# Fitting a nanobody to the helices of an Hpt domain

How does a binder cover a surface that is both oily and polar? This site on an Hpt domain-containing protein from Clostridia is mostly helical, and it mixes phenylalanine, leucine and methionine with charged residues and asparagine. Burying the greasy groups is generally favorable, but a polar neighbor that loses its water needs a new partner.

Target sequence: MEKAKLTVAGVNLHSGMERFMNNEGLYETFLLKFPRDLNMERLRQALAEEEASLAFRVAHTLLGIAANLSMESLYEVLRPATEALREGNIALAKKLMPRVEEAYLLIIEALK

Starting nanobody (VHH): EVQLVESGGGLVQAGGSLRLSCVASGIDIDVHIIAWYRQPPGNERDWVATIFQDIIDYADSVKGRFTVSRDNAKNTLYLQMNSLEPEDTATYYCWDQPNMIWGQGTLVTVSS

Computed backbone of the complex, before any changes:
Amino acid sequence: MEKAKLTVAGVNLHSGMERFMNNEGLYETFLLKFPRDLNMERLRQALAEEEASLAFRVAHTLLGIAANLSMESLYEVLRPATEALREGNIALAKKLMPRVEEAYLLIIEALK
Amino acid sequence: EVQLVESGGGLVQAGGSLRLSCVASGIDIDVHIIAWYRQPPGNERDWVATIFQDIIDYADSVKGRFTVSRDNAKNTLYLQMNSLEPEDTATYYCWDQPNMIWGQGTLVTVSS
Repeated sequence: MEKAKLTVAGVNLHSGMERFMNNEGLYETFLLKFPRDLNMERLRQALAEEEASLAFRVAHTLLGIAANLSMESLYEVLRPATEALREGNIALAKKLMPRVEEAYLLIIEALK
Repeated sequence: EVQLVESGGGLVQAGGSLRLSCVASGIDIDVHIIAWYRQPPGNERDWVATIFQDIIDYADSVKGRFTVSRDNAKNTLYLQMNSLEPEDTATYYCWDQPNMIWGQGTLVTVSS
């Protein structure tokens, strides 16, 4: 696992270690499982189908994962999209998604 | 306000079973990484297990004997403890990882 790539991708490794009670092996375990999480794919699909309630639940779940793992860059761009979906505003959420996608893909690349 | 309340502790004979509950309020456990820790008498808190969605990881000392599950409708995390040994005697805590909040704990005593 490349700590420098993760930092560039906007993962706060210090905060993450703190959240995992300084258990580095456990933090690494959950980071390495993140690419298997299906919520980004489910979010894309829900937005394409204009299912605002499902899109919100999925975005909210992904936002929680980002907070849990200290993925700060992803969290900050996903938060306003999640709030737009809470209000049923799919058009605004779709407008915000390119930044969400960029932040997400940087993390996925860092975890290869 | 985030609150975690553990219950289900008690006295059990070696080889026995016990199920602990952790009821959460102020958070949605479906989107939080939540862990079980235990503190044996006179010792530090030791990690037991962590759960997020379908991802569960266990300390080696409890693998095969302990199972974590949750009920999202009740916002409750469970720890099923089988084949209990005197070494499992401890106060068991749940831990809400993103907020770094402990419950008050529930005492498990395993007698010979």

Every structure and outcome here is computed by a predictive model, with nothing measured in a lab. A script chooses the mutations, and each variant is built from and compared with the reference, the best design so far. Numbering is sequential along each chain rather than following an antibody scheme.

At the start, the binder's CDR1 and CDR3 loops meet around target N68, with CDR3 also reaching R19. CDR2 lies across target L26, F30, K33 and I65, while aromatic binder residues gather around target M21.

## F52Y

The predicted effect of F52Y in CDR2 is negative, so the reference stays. Binder F52 rests against target I65, whereas the variant cannot be placed confidently on the target. Tyrosine's hydroxyl may be awkward in these greasy surroundings, though there is no reliable structure to check.

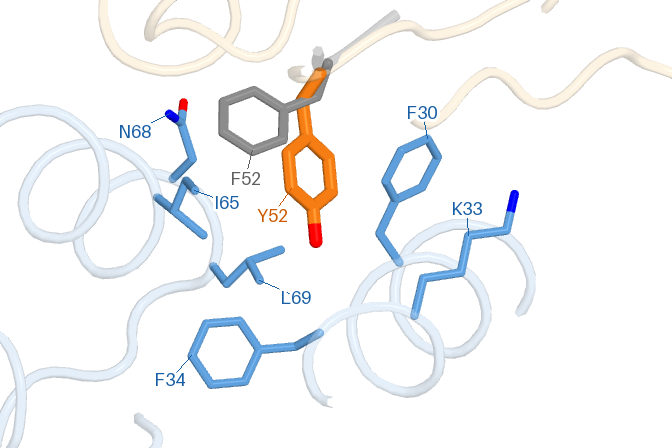
F52Y near target F30, I65 and L69, with the old side chain in gray, the new one in orange and target residues in blue. Throughout, dashed lines are the polar contacts of just the one model drawn; some don't hold up in repeat predictions, and the text doesn't count them.

## I33T/D57M/P98A

By the model, I33T/D57M/P98A is less likely to bind, and it is dropped. In the reference, binder I33 touches target F20 and N68, binder D57 meets target L26, and binder P98 touches target N68 while its backbone hydrogen-bonds to R19. With all three loops changed and no dependable complex, no single mutation can be blamed.

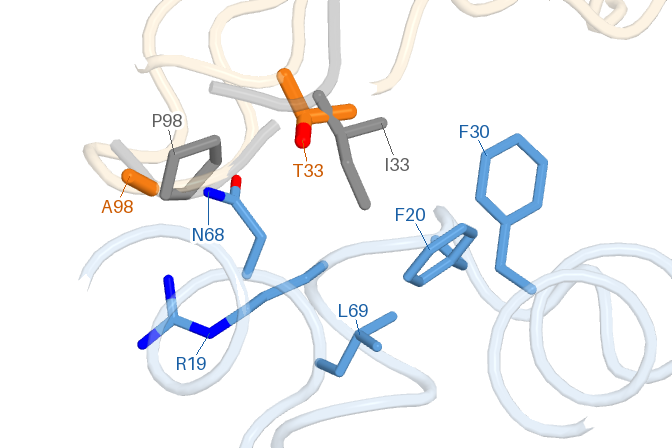
I33T and P98A beside target R19, F20 and N68.

## F52L/I55T/D57E

F52L/I55T/D57E is computed to be favorable and becomes the reference. Binder residue 52 shifts its contact from target I65 to F30, and binder T55 keeps isoleucine's contacts with target F30 and K33. Where binder D57 touched only target L26, glutamate also reaches T29 and F30 and forms a salt bridge with K33.

Glutamate is one methylene longer than aspartate, plausibly enough to bring its charge to the lysine. These CDR2 mutations arrive together, however, so the credit cannot be divided.

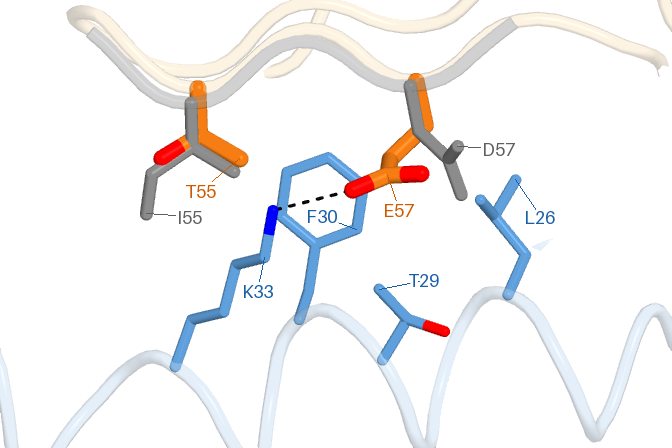
I55T and D57E with target L26, T29, F30 and K33.

## I33P

I33P in CDR1 is predicted to be harmful and is not kept. Binder I33 touches target F20 and N68 and makes a backbone hydrogen bond to N68; proline retains only the N68 contact. Binder Q97 also loses its bond to the target N68 backbone, although binder Q53 picks up target T61. Proline has no backbone NH and restricts the chain's shape, either of which could upset the bonding here.

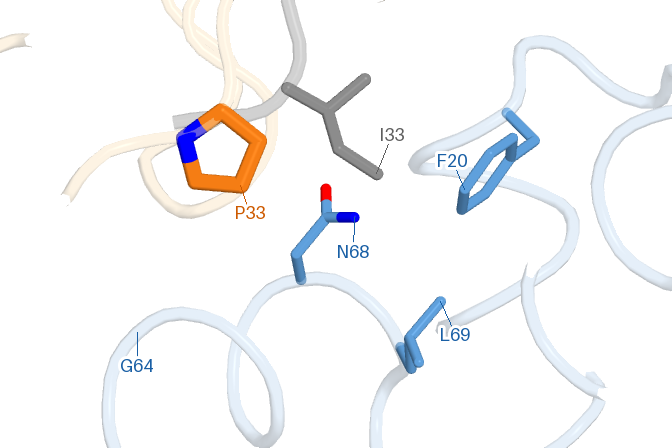
I33P next to target F20, G64, N68 and L69.

## T50M/T55H/E57H

The T50M/T55H/E57H variant is expected to be a weaker binder, leaving the reference unchanged. Methionine at binder position 50 extends from target F30 to F20 and L26 as well. But binder H55 loses target F30, binder H57 lacks the salt bridge to target K33, and binder W95 no longer bonds to the target R19 backbone. The added hydrophobic contact may not repay these losses.

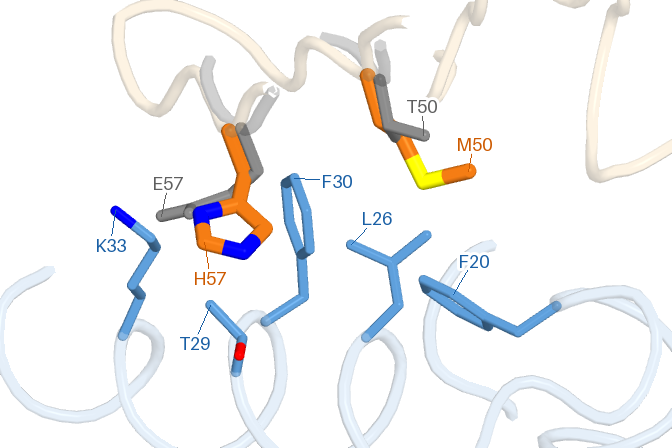
T50M and E57H among target F20, L26, F30 and K33.

## L52S/T55H/E57D

L52S/T55H/E57D has a strongly negative predicted effect and is discarded. All three original residues touch target F30, and binder E57 pairs with target K33. The variant yields no trustworthy binding arrangement, so any explanation is tentative: serine may leave F30 poorly covered, and aspartate may fall short of the lysine.

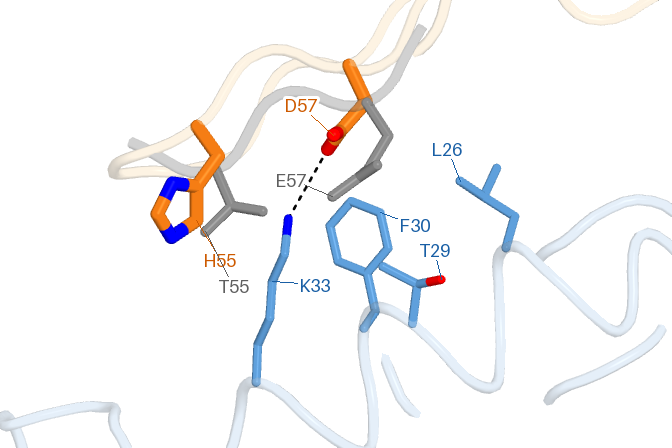
T55H and E57D alongside target L26, T29, F30 and K33.

## P98L

P98L in CDR3 is predicted to be helpful and is carried forward. In the current reference, binder P98 touches only target N68. Leucine meets target A67 and makes a backbone hydrogen bond to R19, while binder Q53 gains target T61 and I65. Replacing the rigid ring with a longer hydrophobic side chain may let the loop settle more comfortably against the helices.

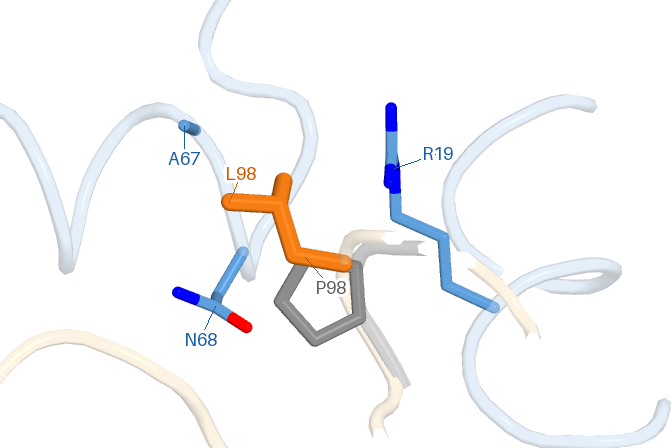
P98L with target R19, A67 and N68.

## E57P

E57P is computed to be unfavorable, so glutamate stays. Proline still touches target L26 and F30 but gives up T29 and the K33 salt bridge, and binder Q53 loses target T61. This single mutation supports a role for the charge pair, though proline's backbone constraint could also contribute.

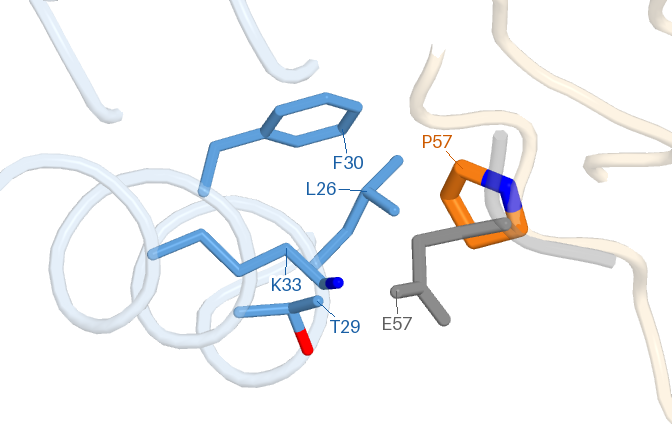
E57P facing target L26, T29, F30 and K33.

## I33T/Q97G

With I33T/Q97G, the nanobody is more likely to bind, by the model, and both mutations join the reference. Binder T33 preserves isoleucine's interactions with target F20 and N68 and adds a side-chain hydrogen bond to N68. Binder Q97 had touched target R19 and F20 and bonded to the N68 backbone; glycine instead bonds to R19 through its own backbone. Nearby, binder L52 trades target I65 for N68 and L69, and binder M100 gains target R19.

Threonine offers both a methyl and a hydroxyl, which seems apt between a phenylalanine and an asparagine. Still, I33T also appeared in an earlier unfavorable combination, and its own effect is not isolated.

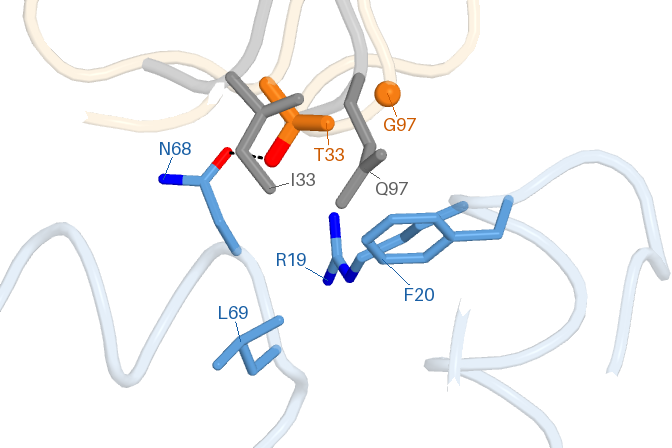
I33T and Q97G near target R19, F20, N68 and L69.

## T55I/M100R

The predicted effect of T55I/M100R is neutral, and the reference is retained. Either side chain at binder position 55 touches target F30 and K33. In CDR3, binder M100 lies against target E18 and R19, while arginine forms a salt bridge with E18 and a hydrogen bond to target S15. It also brings positive charge close to R19, which may cancel those gains.

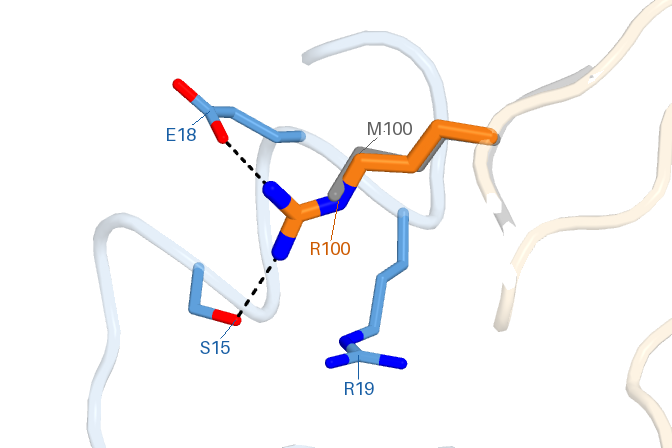
M100R beside target S15, E18 and R19.

## T33M/G97L

T33M/G97L is predicted to be harmless but offers no gain, so it is not adopted. Binder M33 loses the side-chain hydrogen bond to target N68, keeps the backbone one and reaches target F30. Binder L97 adds contact with target R19 and F20, and binder L52 regains target I65. Extra nonpolar contact may make up for the missing bond.

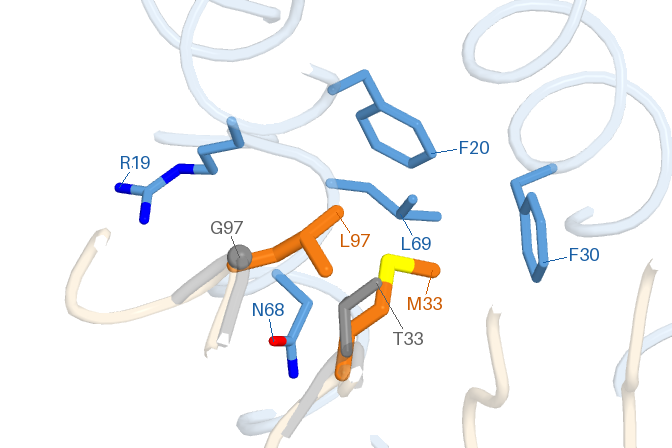
T33M and G97L among target R19, F20, F30 and N68.

## L98E

By the model, L98E is about as likely to bind as the reference, which keeps its leucine. Glutamate exchanges the contact with target A67 for a hydrogen bond to N68 and preserves the backbone bond to R19. Elsewhere, binder T55 loses target K33. Position 98 apparently borders both polar and nonpolar surface and can use either.

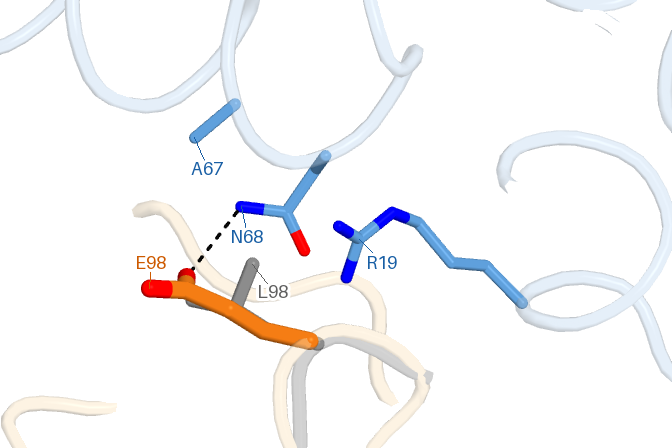
L98E next to target R19, A67 and N68.

## G97F

G97F is expected to give a weaker binder, and glycine remains. Phenylalanine keeps the backbone bond to target R19 and adds contact with R19 and F20, but binder T33 loses its own contact with F20. Since leucine was tolerated here alongside T33M, the trouble may be the larger, rigid ring crowding its neighbors.

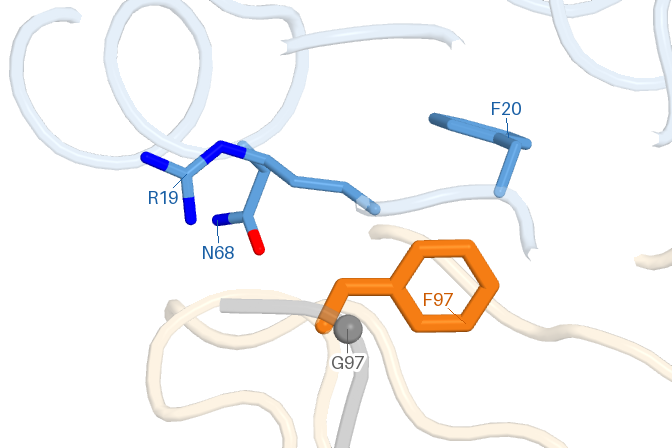
G97F with target R19, F20 and N68.

## V31F

V31F in CDR1 has a positive predicted effect and enters the reference. Binder V31, which touched target H60 and T61 at the start, now offers only a backbone hydrogen bond to N68. Phenylalanine keeps that bond and lies across target H60, L63 and G64. Glycine's lack of a side chain probably leaves a shallow space on the helix for the ring. The gain comes despite binder L98 losing its backbone bond to target R19.

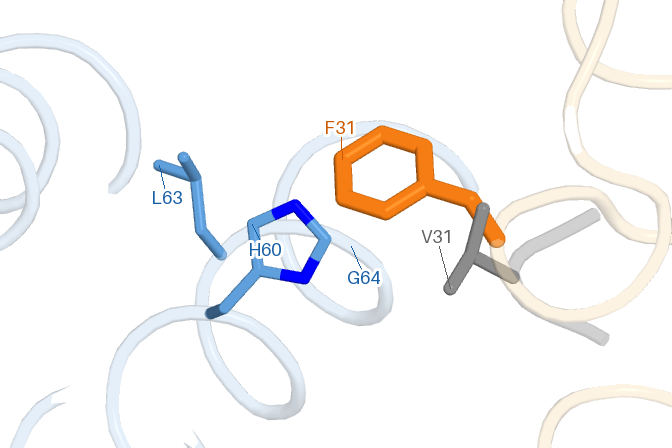
V31F alongside target H60, L63 and G64.

## W95F

W95F in CDR3 is computed to be neutral, so tryptophan is kept. Both rings touch target M21, but phenylalanine lacks the indole NH for a hydrogen bond to the target R19 backbone. Binder L98 recovers its backbone bond to R19, which may compensate.

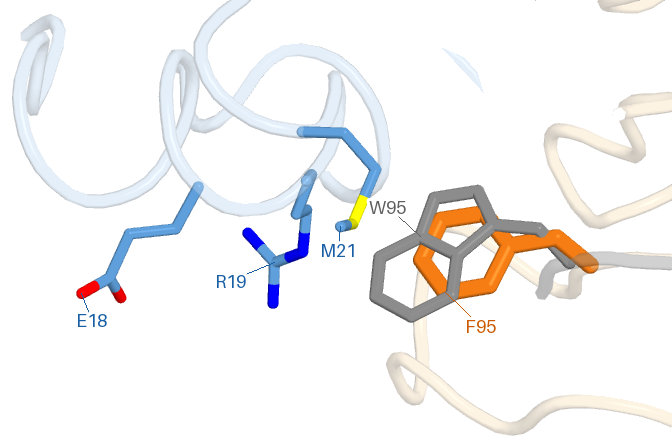
W95F near target E18, R19 and M21.

## T50L/E57Y/L98F

T50L/E57Y/L98F is predicted to be very harmful and is rejected. Binder L50 adds target F20 to its F30 contact, while binder T33 loses F20. Binder Y57 gains target L26 but forfeits the K33 salt bridge, and binder F98 swaps contact with target N68 for a backbone bond to R19. The missing charge pair and crowding around F20 are plausible causes, though they cannot be separated.

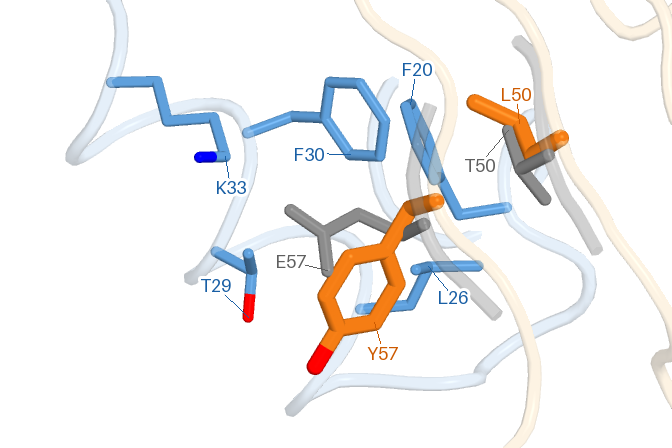
T50L and E57Y facing target F20, L26, F30 and K33.

## T50H/W95A/L98E

The model finds T50H/W95A/L98E much less likely to bind, and the reference stands. Binder H50 spreads from target F30 onto F20 and L26. Binder A95 still touches target M21 but loses the bond to the R19 backbone, and binder E98 leaves target A67 and N68 for a salt bridge with R19. Contacts with target E18, K33 and T61 disappear elsewhere.

L98E alone was neutral in an earlier reference, so suspicion falls on the added bulk at position 50, the missing ring at 95, or both.

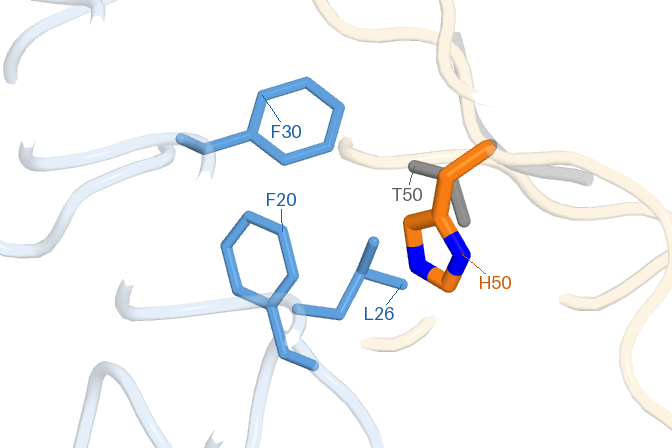
T50H with target F20, L26 and F30.

## The resulting design: V31F/I33T/F52L/I55T/D57E/Q97G/P98L

The best design overall has a confidently modelled interface and is expected to be a much stronger binder than the starting nanobody.

Final sequence: EVQLVESGGGLVQAGGSLRLSCVASGIDIDFHTIAWYRQPPGNERDWVATILQDTIEYADSVKGRFTVSRDNAKNTLYLQMNSLEPEDTATYYCWDGLNMIWGQGTLVTVSS

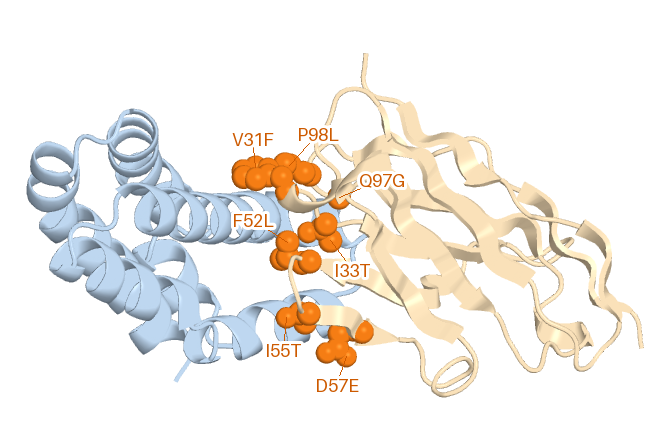
The whole final complex, with the target in pale blue, the binder in pale orange and side chains that differ from the start as orange spheres.

## What this target wants from a binder

In CDR1, the predictions favor phenylalanine at position 31, covering target H60, L63 and G64, and backbone hydrogen bonds from positions 31 and 33 to target N68. Threonine suits 33, and methionine is tolerated there together with G97L.

In CDR2, they favor surrounding target F30 with threonine at 50, leucine at 52, threonine or isoleucine at 55, and a glutamate at 57 that reaches target K33. Every variant replacing that glutamate is predicted to be worse. So is every variant enlarging residue 50, although always alongside other mutations.

In CDR3, the model prefers glycine to phenylalanine at 97 and leucine to proline at 98, where glutamate is also tolerated. Either tryptophan or phenylalanine serves at 95, next to target M21. Binder framework residues Y37 and W102 also touch M21, and W47 meets target L26, but these three remain untested.

The predictions argue against proline at 33 or 57, tyrosine at 52 and, less certainly, very small residues at 52 or 95. Overall, they favor adding hydrophobic contact where the target has room, while preserving the backbone bonds to its N68 and the salt bridge to its K33.